User: The target is a DUF3892 domain-containing protein from an unclassified Flavobacterium.

Target: MQKGKPKSAYLISGVWRDYGQVTHYAVHELYDPGVSGIRKFSKEKTIELVISSGLPFYTWEWNYDKGHFEMGEAIHAVHDHYLWTTSKNEMRKSLGHLISYSWLPDE

Starting minibinder: NIIIFKFKDPRSAALFLKYSGGPVPYNKNYEQKLSKEERKKLVEKMRKIFEKHGLKLTVEEIEQ

This is the structural model for those sequences.
Amino acid sequence: MQKGKPKSAYLISGVWRDYGQVTHYAVHELYDPGVSGIRKFSKEKTIELVISSGLPFYTWEWNYDKGHFEMGEAIHAVHDHYLWTTSKNEMRKSLGHLISYSWLPDE
Amino acid sequence: NIIIFKFKDPRSAALFLKYSGGPVPYNKNYEQKLSKEERKKLVEKMRKIFEKHGLKLTVEEIEQ
């Protein structure tokens, strides 16, 4: 109704960290005509969703030259514990290159 | 009319995403097609939020 079309993917734009460890991800729903606002999901919930949702996940990465986020790399769950990205012939063992949202208010 | 929110840094964009509720375009500037009243309310809301965080809000209105 408000978002009448089904989502086609999820996007992850950033991370929350505590003591150097990722605790949460900023998850967005991709649908026509656009992208939902930030949803703060725990690491565990995000991994569950990657495994079970049946939809692809991509990074949504800030482009400093253009001043907006752009779709980036595909995200996969590894050993049901880790989220890795793949780009061309490379794998990254974490989403550590994403921006930090630890400054962002919870409310 | 179309209102475009422009950001130079990802912190400002993240703040907008948190409080705007979506939807926003992916892969381009954040434009909004809203009624005149909706535009005024959204812009006023965002100006207060950005001022609270010491961030600059840039809004461009394009007449169409």
């Amino acid at each position: 109704m408000q978002k009448g079309k089904p989502k086609s993917a999820y996007l992850i734009s950033g991370v929350w960290r505590d003591y150097g460890q990722v605790t949460h991800y900023a998850v967005h729903e991709l649908y026509d005509p656009g992208v939902s606002g930030i949803r703060k999901f725990s690491k565990e919930k995000t991994i569950e969703l990657v495994i079970s949702s049946g939809l692809p996940f991509y990074t949504w990465e800030w482009n400093y030259d253009k001043g907006h986020f752009e779709m980036g790399e595909a995200i996969h769950a590894v050993h049901d514990h880790y989220l890795w990205t793949t780009s061309k012939n490379e794998m990254r063992k974490s989403l550590g290159h994403l921006i930090s949202y630890s400054w962002l208010p919870d409310e | 009319n179309i209102i475009i929110f422009k950001f130079k840094d990802p912190r400002s964009a993240a703040l907008f995403l948190k409080y705007s509720g979506g939807p926003v375009p992916y892969n381009k500037n954040y434009e909004q097609k809203l009624s005149k009243e909706e535009r005024k309310k959204l812009v006023e809301k965002m100006r207060k939020i950005f001022e609270k965080h010491g961030l600059k809000l840039t809004v461009e209105e394009i007449e169409q």

Model: All structures and outcomes here come from computed predictions of the interface, not from measurements.

User: Could you check whether V to A at position 24, with Y to K at position 30, gives the target a stronger partner than the starting binder?

Model: No, a far weaker one is predicted, so the start remains the working design. Binder V24 makes a backbone hydrogen bond with target V35, and binder Y30 grazes target W62, H68 and F69. The mutant cannot be placed reliably, so contacts cannot show which edit matters.

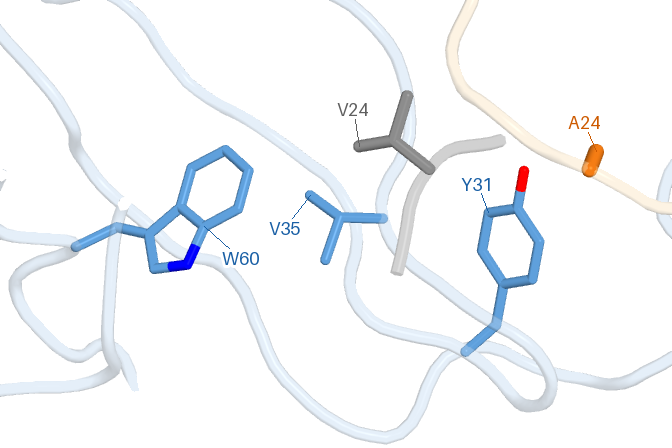
V to A at position 24, overlaid on the earlier pose, with the old side chain gray, the new orange, and target Y31, V35 and W60 blue. In every panel, a dashed line is a polar contact in that particular model; the text follows the consensus of the predictions, so the two can differ.

User: Does Y to F at position 30, with H to Y at position 53, weaken binding?

Model: No, it strengthens predicted binding, and this becomes the working design. Both old residues only skim the target, whereas F30 rests against target W60 and F69, and Y53 against target P105. Losing a hydroxyl may suit that aromatic patch, though either edit could be responsible.

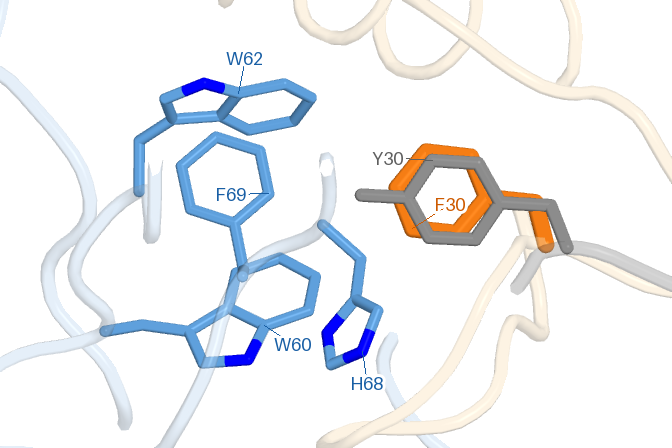
Y to F at position 30, beside target W60, W62, H68 and F69.

User: Would a mutant with L to A at position 17 and V to K at position 24 outcompete the working design?

Model: No, it is predicted to lose heavily. Binder L17 lies against target I38 and W60, and binder V24 also meets that tryptophan. The mutant has no dependable bound arrangement, perhaps because shrinking one side chain and charging the other spoils this hydrophobic packing.

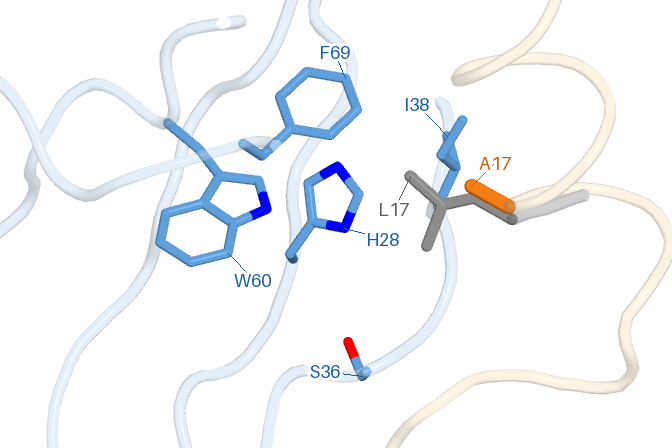
L to A at position 17, near target I38, W60 and F69.

User: Does P to F at position 10, with K to A at position 28, make a stronger partner?

Model: No, a weaker one is expected. Binder F10 keeps proline's contacts with target W62, Y64 and I99, and position 28 stays peripheral. Elsewhere, binder G21 loses its backbone hydrogen bond with target G37, which may contribute.

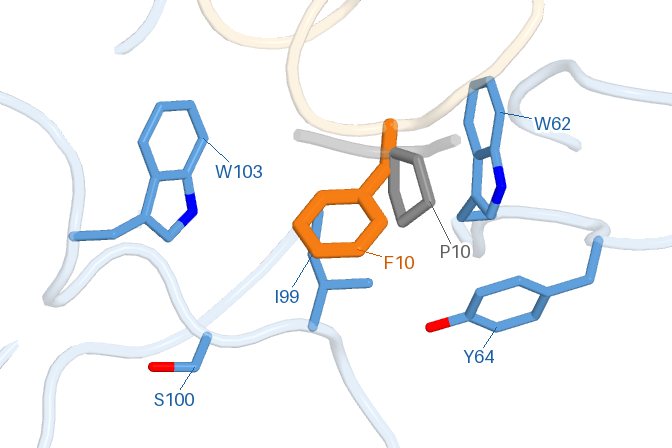
P to F at position 10, beside target W62, Y64 and I99.

User: Does L to H at position 15, with F to L at position 30, weaken binding?

Model: Yes, predicted binding falls sharply. Binder L15 leans on target W103, and binder F30 on target W60 and F69. A polar histidine and a smaller leucine may cover these rings poorly, but the mutant's placement is too uncertain to tell.

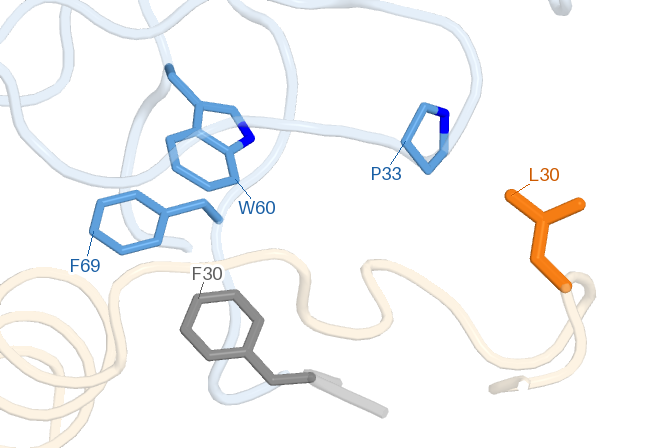
F to L at position 30, overlaid on the earlier pose near target P33, W60 and F69.

User: Would P to E at position 10, with V to F at position 24, outcompete the working design?

Model: No, the predictions suggest it would lose. Binder E10 adds a hydrogen bond to target Y64, and binder F24 adds packing against target V35 and S36. However, binder G21 and P23 lose their holds on target G37 and G34, so the bulkier ring may disturb the loop.

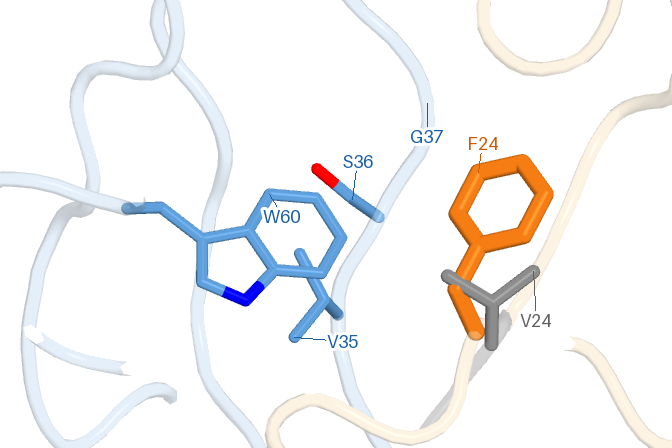
V to F at position 24, beside target V35, S36, G37 and W60.

User: Could you check whether F to M at position 7, with Y to L at position 26, makes a stronger partner?

Model: Yes, a stronger one is predicted, and both edits carry forward. Binder L26 keeps tyrosine's contacts with target L30 and M71 and adds packing against target V35 and W60, while binder position 7 eases off target W62. Leucine may fit this hydrophobic patch better, though its effect is not isolated.

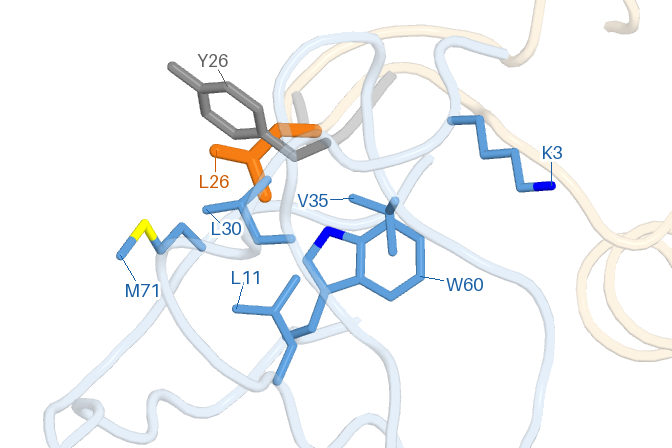
Y to L at position 26, among target L30, V35, W60 and M71.

User: Does P to F at position 10, with N to E at position 29, weaken binding?

Model: No, modelled binding strengthens, and both edits join the working design. Binder F10 again keeps proline's contacts with target W62, Y64 and I99, and position 29 stays marginal, so contacts do not explain the gain. The earlier F10 mutant has a different companion edit and background, either of which may matter.

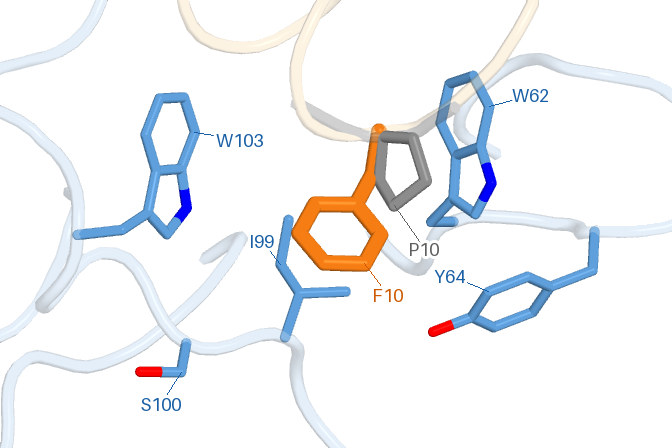
P to F at position 10, near target W62, Y64, I99 and W103.

User: Would L to Y at position 15, with Y to W at position 19, outcompete the working design?

Model: No, it is expected to lose by a wide margin. Binder position 15 extends its reach from target W103 to L104 and P105, and binder W19 closes on target E107. Binder Y53 loses target W103, hinting at crowding, but contacts hardly explain so large a drop.

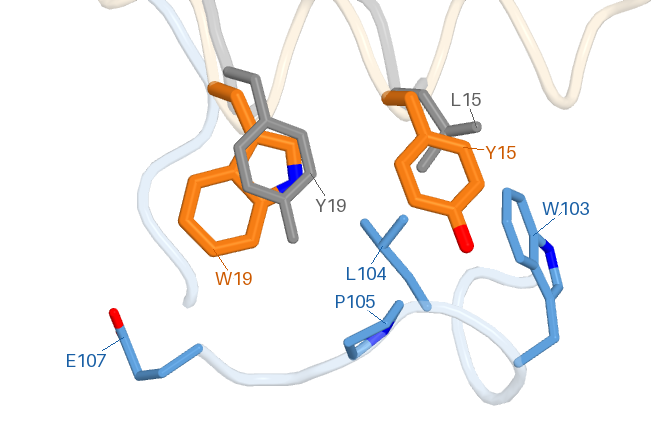
L to Y at position 15 and Y to W at position 19, beside target W103, L104, P105 and E107.

User: Does A to I at position 13, with K to Y at position 28, give the target a stronger partner?

Model: No, a much weaker one is predicted. Binder A13 sits against target W62, while I13 also reaches target Y64, F69 and I99. The binder shifts, and its F10 loses target W62 and Y64. With binder Y28 still peripheral, isoleucine may be acting as a wedge.

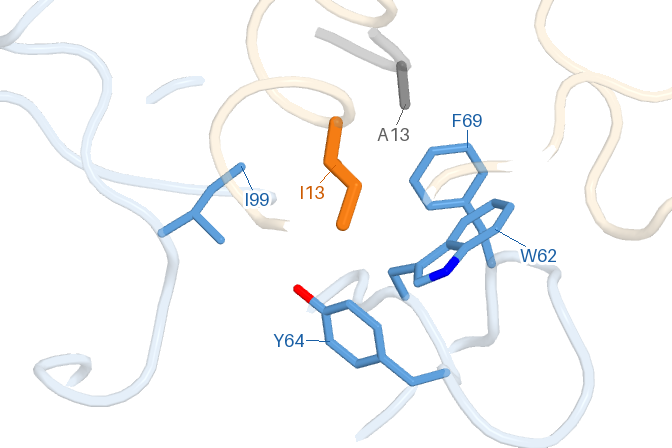
A to I at position 13, among target W62, Y64, F69 and I99.

User: Does K to Y at position 28, with F to L at position 30, weaken binding?

Model: Yes, greatly, by prediction. Binder Y28 settles against target H68, but L30 loses phenylalanine's contact with target F69, and hydrogen bonds to target G37 and M71 disappear. The F30 ring may help seat the binder's loop.

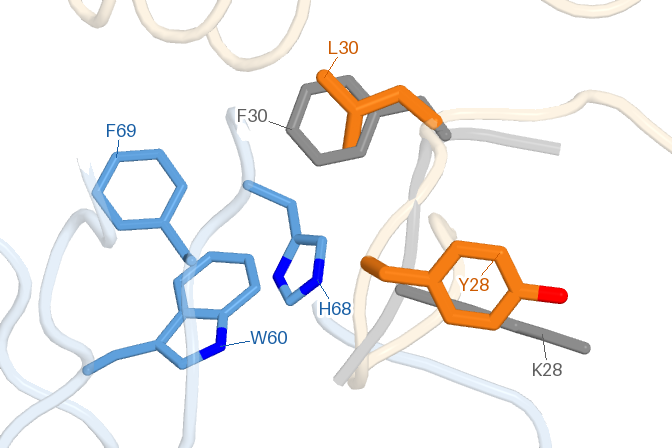
K to Y at position 28 and F to L at position 30, near target W60, H68 and F69.

User: Would P to F at position 23, with L to I at position 26, outcompete the working design?

Model: No, it is predicted to fall far behind. Binder P23 nestles against target Y31, P33 and G34, whereas F23 takes over the backbone bond to target V35 from binder V24. Binder I26 keeps none of leucine's steady contacts, suggesting that the loop slips out of register.

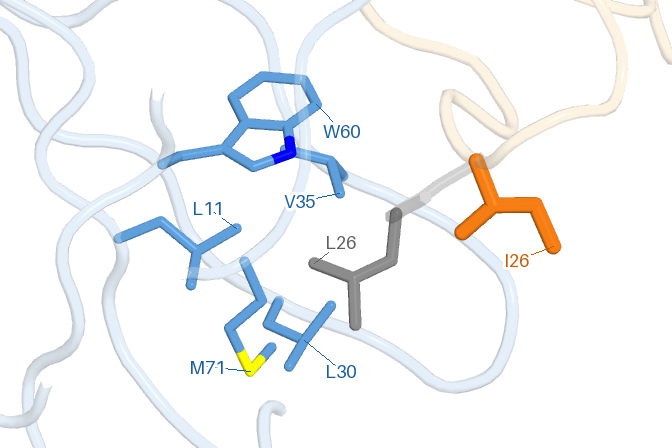
L to I at position 26, near target L30, V35, W60 and M71.

User: Could you check whether M to F at position 7, with K to P at position 28, makes a stronger partner?

Model: No, a far weaker one is expected. Binder position 7 only brushes the target either way. Binder P28 meets target H68, but binder G21, P23 and V24 all lose contacts, possibly because proline constrains the loop.

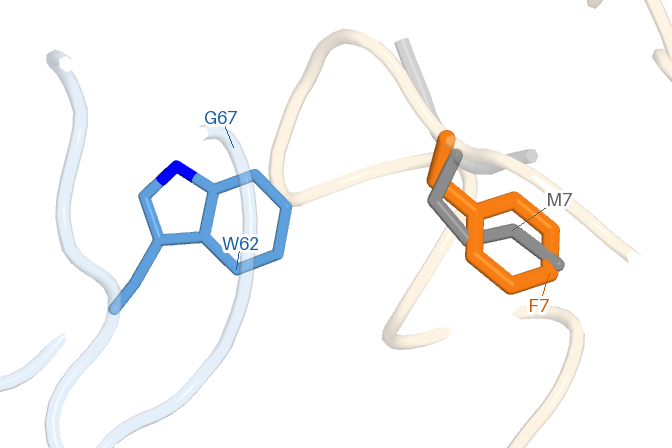
M to F at position 7, beside target W62 and G67.

User: Does A to E at position 13, with P to A at position 25, weaken binding?

Model: Yes, computed binding drops steeply. Binder E13 keeps target W62 and adds F69, while position 25 stays marginal. The binder shifts and loses its bond to target G37. A larger, charged side chain probably suits these aromatics poorly, and removing proline may loosen the loop.

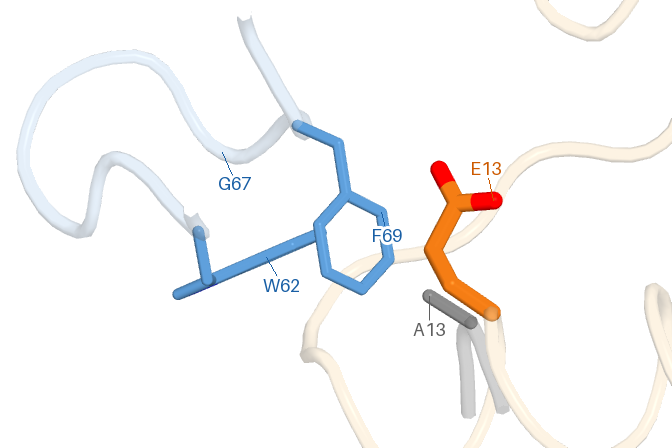
A to E at position 13, beside target W62, G67 and F69.

User: Would A to G at position 13, with G to A at position 21, outcompete the working design?

Model: No, it is expected to lose. Binder G13 lacks the methyl that rests on target W62, and binder A21 loses the backbone bond to target G37. That bond may need a conformation that glycine adopts more easily.

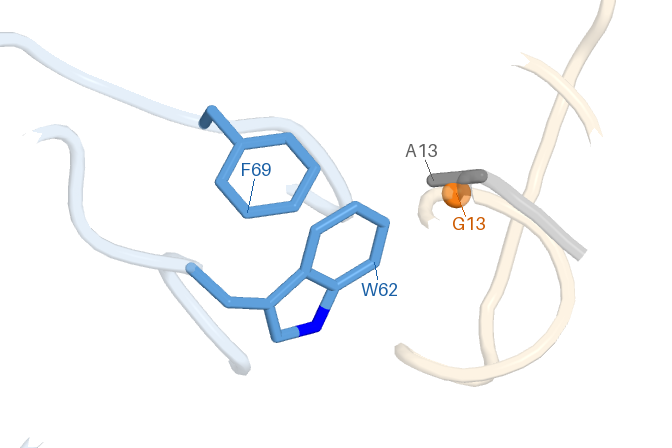
A to G at position 13, beside target W62 and F69.

User: Does L to Y at position 15, with F to R at position 30, make a stronger partner?

Model: No, a much weaker one is predicted. Binder L15 and F30 cover target W103 and F69, whereas the mutant finds no trustworthy placement. Extra bulk at the first site or charge at the second could be responsible.

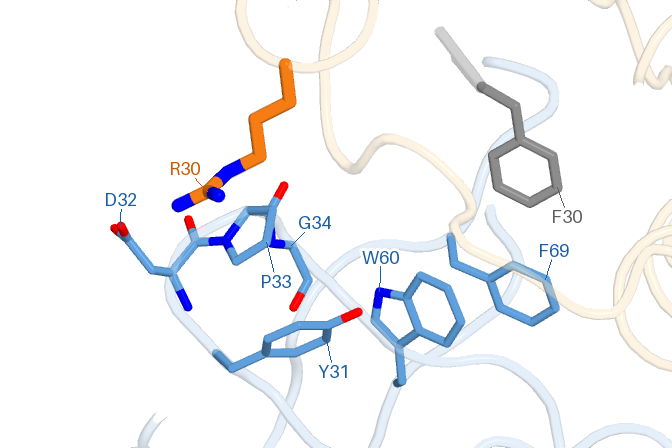
F to R at position 30, overlaid on the earlier pose near target P33, W60 and F69.

User: Which design is best overall, and what does this target want?

Model: The last working design, carrying M7, F10, L26, E29, F30 and Y53, has a confidently modelled interface and is predicted to bind far better than the start.

Its sequence: NIIIFKMKDFRSAALFLKYSGGPVPLNKEFEQKLSKEERKKLVEKMRKIFEKYGLKLTVEEIEQ

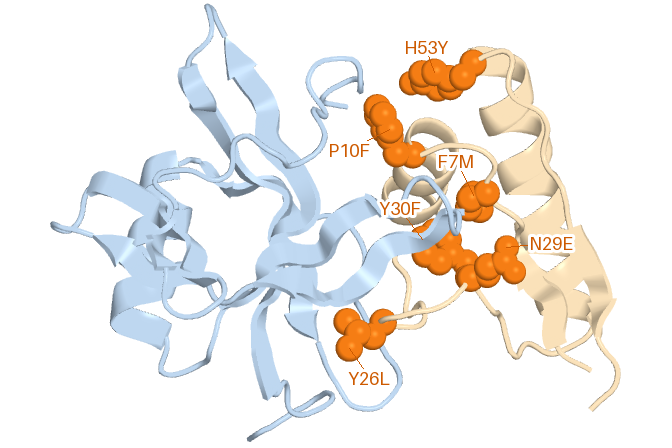
The whole complex, with the target pale blue, the binder pale orange and side chains that differ from the start as orange spheres.

The predictions favor a binder helix that lays nonpolar side chains on the target's aromatics: F10 and a small A13 on target W62, A14 and L15 on target W103, and L17 on target W60 and F69. From the second helix, binder Y53 covers target W103 and P105.

In the binder's loop, they favor G21 and a compact V24 for backbone bonds to target G37 and V35, proline at 23, leucine at 26 against target L30 and M71, and phenylalanine at 30 against target F69.

They disfavor bulk or charge at binder positions 13 and 24, replacing L15 or L17, losing the ring at 30, and gaining contacts at the expense of the loop's backbone bonds. Every mutant replacing binder K28 also fares worse, despite that residue's slight contact. Because the edits come in pairs, each single-position preference remains an inference.